Student: The target is ClpL, the ATP-binding subunit of an ATP-dependent protease from Lactobacillaceae, possibly just one domain of it. The binder is a nanobody.

Target sequence: MEFSHLTKQDLSQIVDLLLADVQKTLAKKSIKLEVTKAAKDWLMEQGYDEAMGARPLRRVIEQQIRDKVTDFYLDHLDVKNLKADLVDGEIVISAA

Starting nanobody: EVQLVESGGGLVQAGGSLRLSCVASGIGANLLYVAWYRQPPGNERDWVATIAVVSINYADSVKGRFTVSRDNAKNTLYLQMNSLEPEDTATYYCWDELDDIWGQGTLVTVSS

Predicted complex (target, then binder):
């Protein structure tokens, strides 16, 4: 099994496509999510492992973006413009 | 649940060609980071080719003879195999590296 065939450019574009799917789902609920460059870079780092390749990536995005946005939304039902940013080493959801 | 199904294998004479297909199905199915592997009889699986969003890479043993391509509208990965030799005899698998899902494989037998 060879993991050396996934470039950083490929990983970046995979992350963009996976985040776009999340953003499309949220848009159906009239929620707009901005993901900062710092947050994206962090997701790329957490979602890639030399032993497992990019296999953790979907789980990382589910846990760090989808789940956190859901928790924020349930506590702030009137906020429709959200931001995911890297704050002190973790992904934080806030009002954009 | 995502499933991968290979097809197109069969018996072919040396010098011939085959095109293998790998169809992804199920909720969330996509082919963003996918590879072809092959397992010759009695041997381990060998990497053949990988296709990601930007890059395509081939094992040295198949460069110039095999071509991988993807049809996103059909969620299908193809492996066009030309100039086949008996050494290409193997069960060919597709592997979604992102989701760690393997197909069941399709047998290719190349006779001399």
């Amino acid at each position: 099994m060879e993991f050396s065939h996934l470039t950083k450019q490929d990983l970046s574009q995979i992350v963009d496509l996976l985040l776009a799917d999340v953003q499309k789902t949220l848009a159906k609920k009239s929620i707009k999510l901005e993901v900062t460059k710092a947050a994206k870079d962090w997701l790329m780092e957490q979602g890639y492992d030399e032993a497992m390749g990019a296999r953790p990536l979907r789980r990382v995005i589910e846990q760090q973006i989808r789940d956190k946005v859901t928790d924020f939304y349930l506590d702030h039902l009137d906020v429709k413009n959200l931001k995911a940013d890297l704050v002190d080493g973790e992904i934080v959801i806030s009002a954009a | 649940e995502v499933q991968l199904v290979e097809s197109g294998g069969g018996l072919v004479q040396a010098g011939g060609s085959l095109r293998l297909s790998c169809v992804a199905s199920g909720i969330g199915a996509n082919l963003l980071y996918v590879a072809w592997y092959r397992q010759p009889p009695g041997n381990e699986r060998d990497w053949v080719a990988t296709i990601a969003v930007v890059s395509i890479n081939y094992a040295d043993s198949v460069k110039g003879r095999f071509t991988v391509s993807r049809d996103n509208a059909k969620n299908t990965l193809y492996l066009q195999m030309n100039s086949l030799e008996p050494e290409d005899t193997a069960t060919y698998y597709c592997w979604d590296e992102l989701d760690d899902i393997w197909g069941q494989g399709t047998l290719v037998t190349v006779s001399s």

Where is the site?

Tutor: It spans the target's N-terminal stretch, including L6, the helix from D10 to D21, and the region from Y48 to R58. Numbering is sequential along each chain, with no antibody scheme. All structures and outcomes here are computed predictions, unconfirmed by experiment.

Student: What does N30Q do in the binder's CDR1?

Tutor: It is predicted to leave the complex about as stable as before. The longer amide trades a hydrogen bond to target R58 for one to D21, apparently an even exchange. The starting design remains the running best.

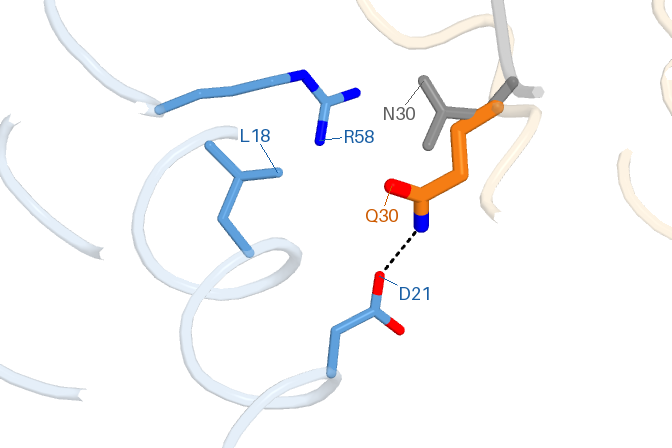
N30Q near target L18, D21 and R58, with the old side chain gray, the new one orange and target residues blue. Throughout, dashed lines are the polar contacts of just the one model drawn; a bond that most other predictions lack is treated as absent in the text.

Student: And Y33P, in the same loop?

Tutor: This substitution is predicted to stabilize the complex and becomes the running best. Proline keeps tyrosine's contact with target L6 and adds I14, so its compact ring may suit that nonpolar surface. Binder Y37 also shifts from target M1 to E2 and F3, while binder N30 loses its bond to R58.

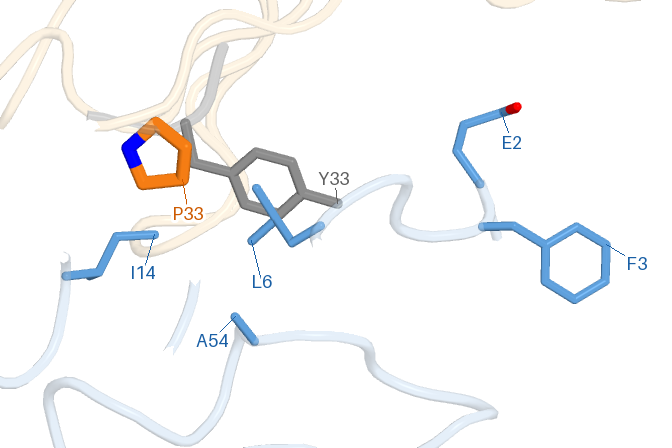
Y33P with target F3, L6 and I14.

Student: What about A52S+L98S, in CDR2 and CDR3?

Tutor: The pair is predicted to destabilize the complex greatly, leaving no reliable binding arrangement. Binder A52 lies against target D10, and binder L98 nestles among target I14, L18, A54, L57 and R58. A small polar serine would fill that largely greasy pocket poorly, though either substitution could be responsible.

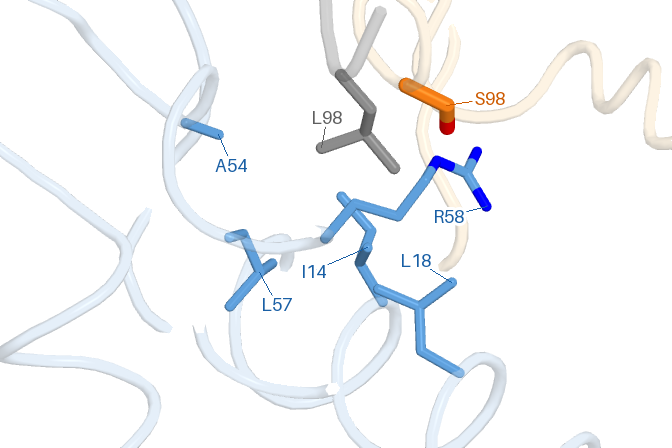
L98S overlaid on the earlier design's pose, with target I14, L18, A54, L57 and R58.

Student: How does A52N+D100E fare?

Tutor: Strong destabilization is predicted, and the binder's placement becomes uncertain. Asparagine might crowd target D10, or the longer glutamate might upset the salt bridge between binder D100 and target R55. Their effects cannot be separated.

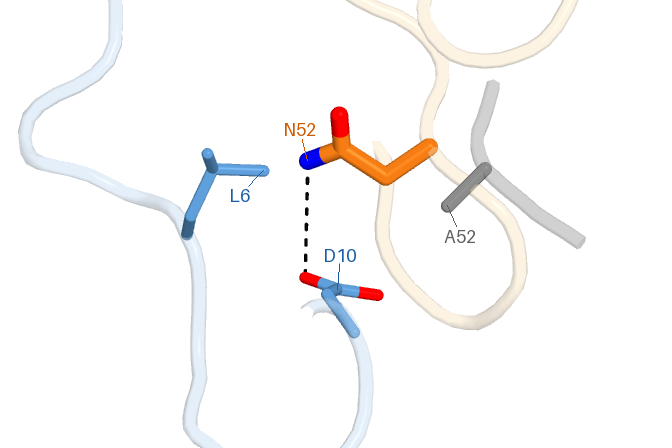
A52N beside target L6 and D10.

Student: Suppose we take P33Y+T50M+L98A.

Tutor: That variant is predicted to destabilize the complex severely, with no dependable pose. It undoes the proline, enlarges binder T50, which only grazes target H5 and L6, and trims the pocket-filling leucine. Lost nonpolar contact is a plausible cause.

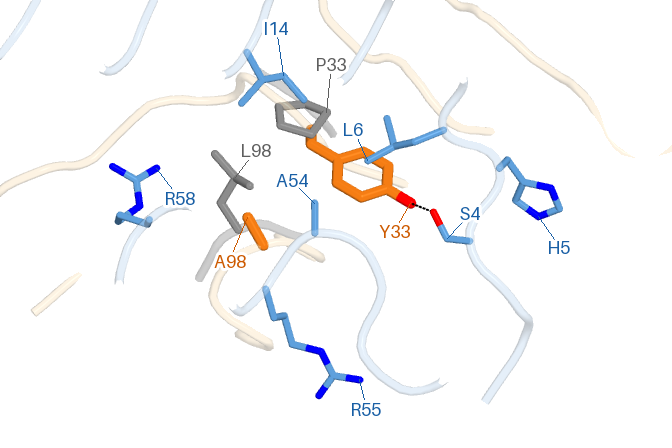
L98A and P33Y with target L6, I14, A54 and R58.

Student: What happens with L32Y+N57H?

Tutor: Together they are predicted to stabilize the complex, and both join the running best. Binder L32 by now only brushes target L17, whereas the broader tyrosine rests against it. In CDR2, histidine hydrogen-bonds to target D10, where asparagine has no consistent partner. Either gain could matter.

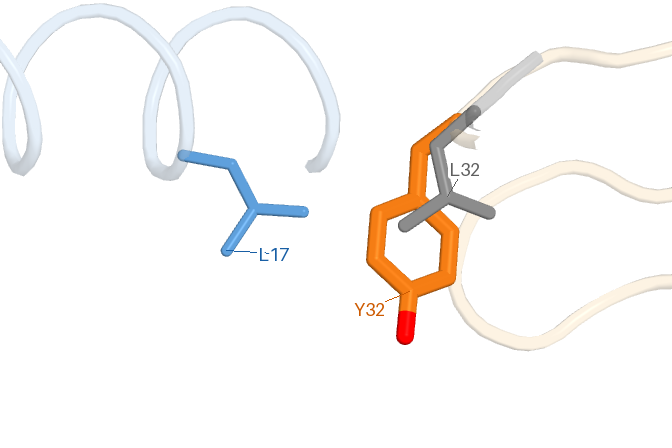
L32Y beside target L17.

Student: And N30Q+S55T?

Tutor: Predicted stability is essentially unchanged, so the running best stays. In this background either amide at binder position 30 bonds to target D21, and serine or threonine at 55 only skims target D10.

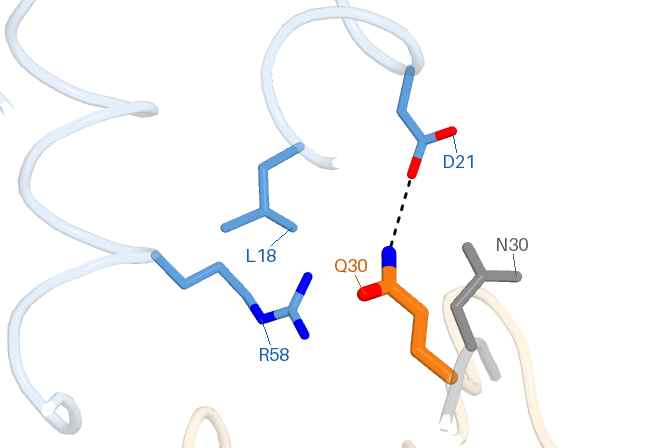
N30Q with target L18, D21 and R58.

Student: What does Y32L+E97K do?

Tutor: It is predicted to destabilize the complex sharply, and no convincing pose emerges. Besides removing tyrosine from target L17, it replaces CDR3's E97, which hydrogen-bonds to target S4 and the backbone of A54. Lysine cannot accept hydrogen bonds as glutamate does, which may contribute.

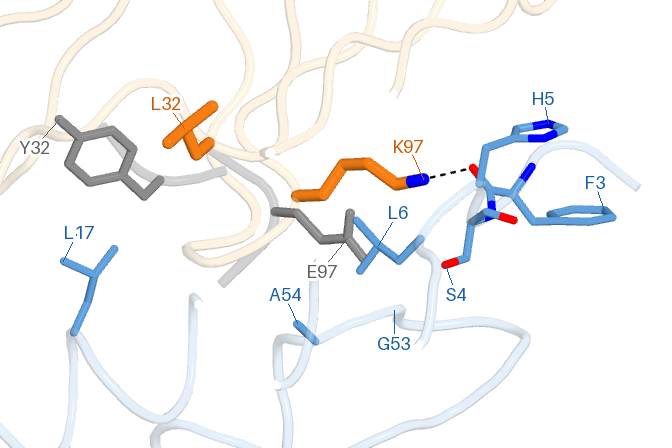
E97K and Y32L with target S4, L17 and A54.

Student: How about P33L+V54P+D100W?

Tutor: The trio is predicted to stabilize the complex and becomes the running best. Tryptophan gives up the salt bridge to target R55 but lies against F3, M52 and R55, so a broad aromatic surface may repay the lost charge pair. Binder L33 keeps target L6 but loses I14, and binder P54 meets Q13 as valine did. Binder Y32 also gains a hydrogen bond to target D21, and N30 regains R58. No single substitution can take the credit.

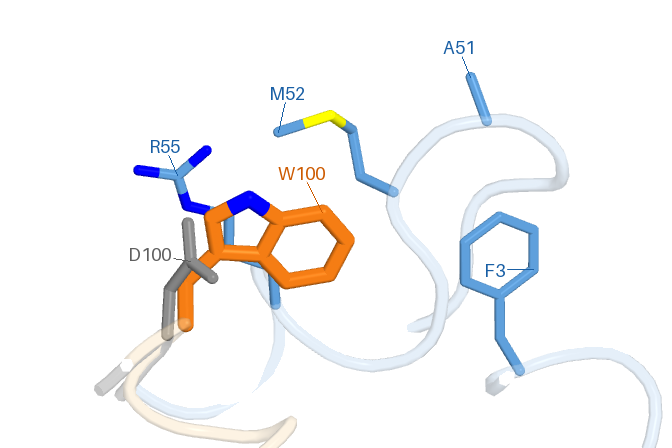
D100W with target F3, M52 and R55.

Student: What about L98N alone?

Tutor: A large destabilization of the complex is predicted. Leucine fits snugly against target I14, L18, A54, L57 and R58, while asparagine makes only glancing contacts there. Binder N30, S55 and E97 lose hydrogen bonds too. The two side chains are similar in size, which suggests this pocket needs nonpolar character.

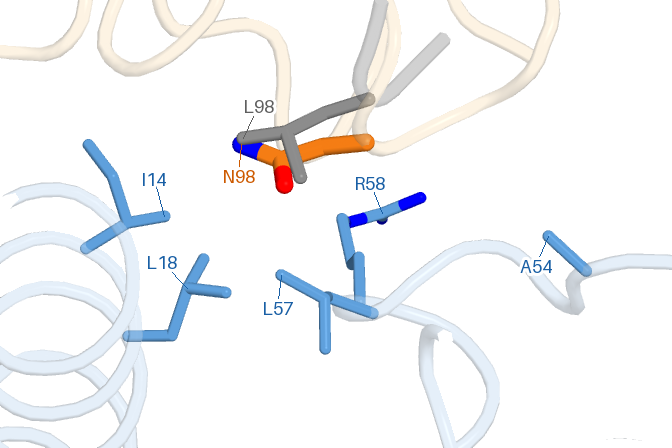
L98N among target I14, L18, A54, L57 and R58.

Student: And Y32L+P54V?

Tutor: Restoring these starting residues is predicted to destabilize the complex considerably. Binder Y32 covers target L17, L18 and D21 and hydrogen-bonds to D21, but leucine retains only L18. Valine still meets target Q13, so the visible loss points toward the tyrosine, although proline's rigidity could also count.

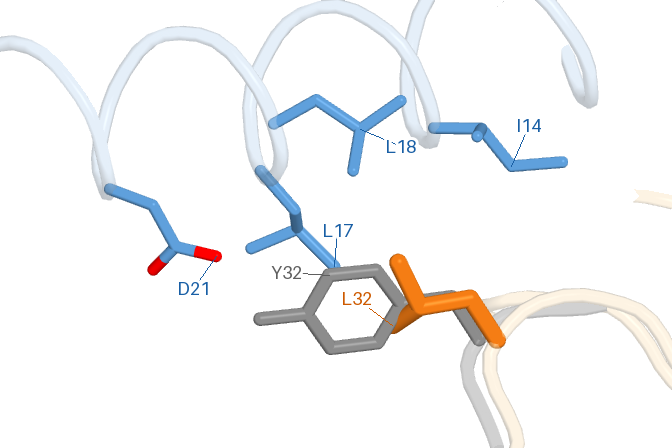
Y32L with target L17, L18 and D21.

Student: What comes of Y32K+W95N+D99Q?

Tutor: This variant is predicted to be far less stable as a complex, with no trustworthy pose. It removes the ring lying on target L17 and L18, and the charge behind binder D99's salt bridge to target R58. Binder W95 has no persistent target contact, but might support CDR3.

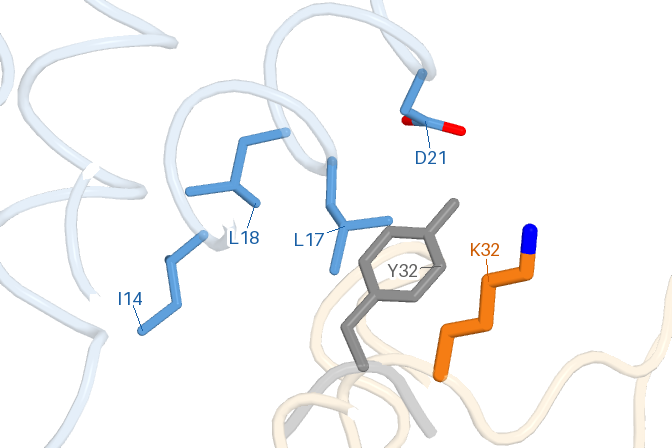
Y32K with target L17, L18 and D21.

Student: How does L33G+A52G+S55Y compare?

Tutor: It is predicted to destabilize the complex greatly. The glycines only graze the target, where binder L33 presses on L6 and binder A52 on D10 and I14. Tyrosine reaches target Q9 and keeps a backbone bond to D10, but serine's bond to Q13 disappears. Looser packing and floppier loops may both contribute.

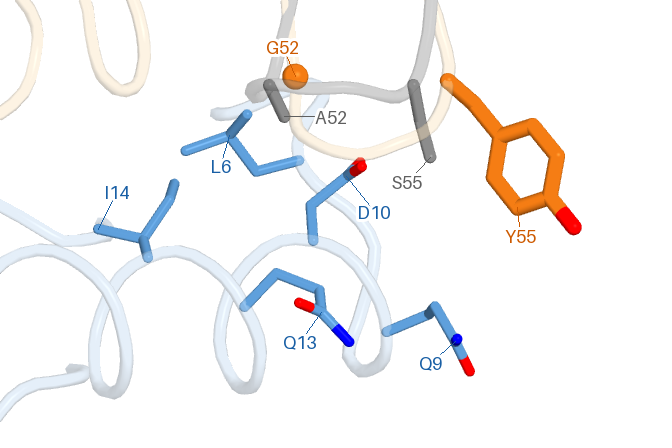
S55Y and A52G with target Q9, D10, Q13 and I14.

Student: And H57R+L98A?

Tutor: The pair is predicted to destabilize the complex, though less drastically. Arginine forms a salt bridge with target D10 and a hydrogen bond to the backbone of H5. Alanine makes a backbone bond to target R58 but loses leucine's packing. The new polar links apparently cannot compensate for the emptied pocket.

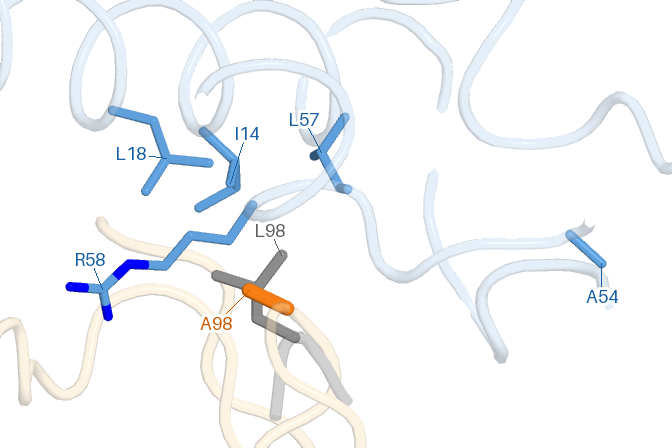
L98A with target I14, L18, L57 and R58.

Student: What does G28N+L33T do in CDR1?

Tutor: Predicted stability of the complex falls steeply. Asparagine keeps glycine's backbone bond to target R58 and adds contact there, but binder N30 loses its own bond to R58. Threonine touches target I14 instead of L6. Losing that nonpolar contact with L6 may matter, as might glycine's backbone freedom.

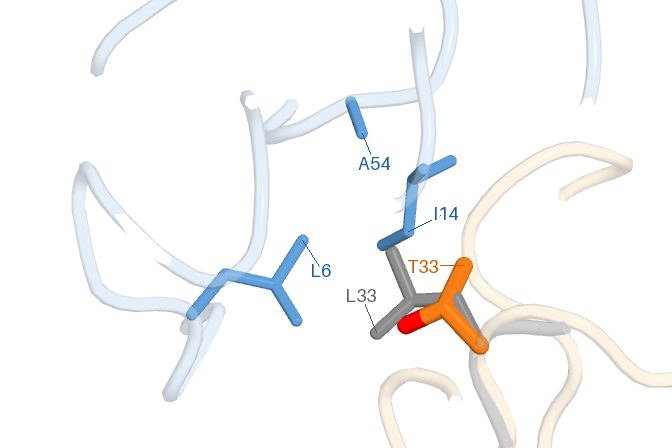
L33T with target L6 and I14.

Student: What about V53T+P54I in CDR2?

Tutor: These substitutions are predicted to destabilize the complex strongly. Threonine leaves valine's partner, target L17, for Q13, I14 and hydrogen bonds with D10. Isoleucine keeps Q13 and adds Q9 and a backbone bond to D10. Binder N30, Y37 and S55 each lose a hydrogen bond, but with so many gains, the contacts do not readily explain the drop.

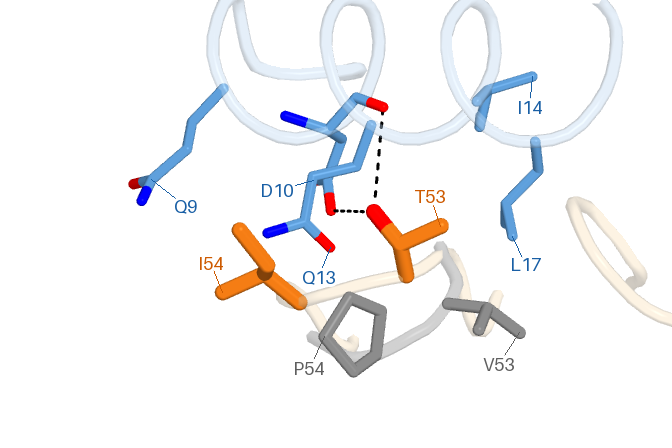
V53T and P54I with target Q9, D10, Q13, I14 and L17.

Student: And G28K+A52L?

Tutor: Marked destabilization is predicted. Lysine swaps the backbone bond to target R58 for a salt bridge with E62. Leucine adds target L6 to alanine's contacts, yet binder H57, E97 and L98 each lose some packing. The added bulk may push the binder out of register.

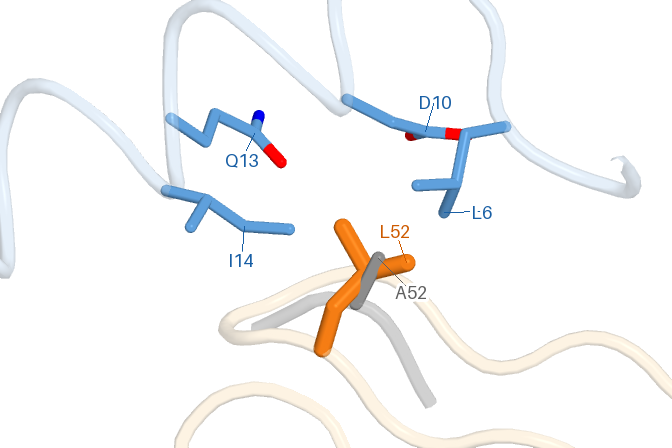
A52L with target L6, D10 and I14.

Student: How does N30L+A52G fare?

Tutor: It is predicted to destabilize the complex heavily, leaving the pose unresolved. Leucine's side chain cannot reproduce binder N30's hydrogen bond to target R58, and glycine removes the methyl group lying against target D10 and I14. Either loss could be to blame.

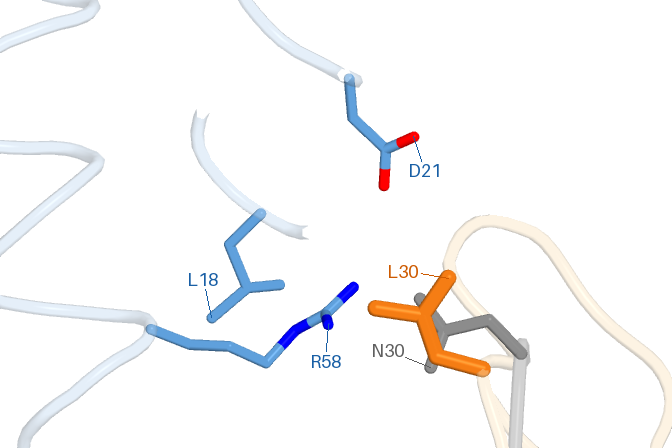
N30L near target L18, D21 and R58.

Student: Which design is best overall?

Tutor: The one carrying L32Y+Y33L+V54P+N57H+D100W. It is predicted to form a far more stable complex than the start, and its modelled interface is confident.

Final nanobody: EVQLVESGGGLVQAGGSLRLSCVASGIGANLYLVAWYRQPPGNERDWVATIAVPSIHYADSVKGRFTVSRDNAKNTLYLQMNSLEPEDTATYYCWDELDWIWGQGTLVTVSS

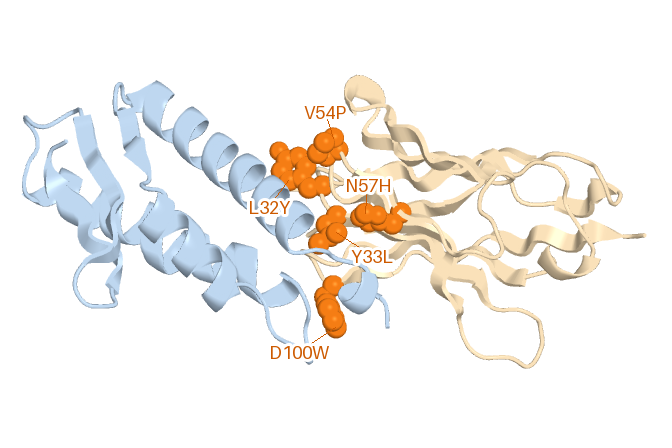
The whole final complex, with the target pale blue, the binder pale orange and side chains that differ from the start as orange spheres.

Student: So what does this target want from a binder?

Tutor: The predictions favor a nonpolar core edged with hydrogen bonds. The clearest case is leucine at binder position 98, in the pocket formed by target I14, L18, A54, L57 and R58. They also favor tyrosine at binder 32, spanning target L17, L18 and D21, and tryptophan at 100, against target F3, M52 and R55, though neither is tested alone. At binder 33, proline or leucine suits target L6, while binder V53 and P54 rest on target L17 and Q13.

Around that core, the favored design bonds binder S55 and H57 to target D10, binder E97 to the backbone of target A54, and binder G28, N30 and D99 to target R58. Glutamine also serves at 30 in earlier backgrounds.

The predictions argue against small or polar residues at binder 98. More tentatively, since the evidence comes from combined substitutions, they argue against replacing binder G28, A52 or Y32, reversing the charge of E97, or trading nonpolar packing for extra polar bonds.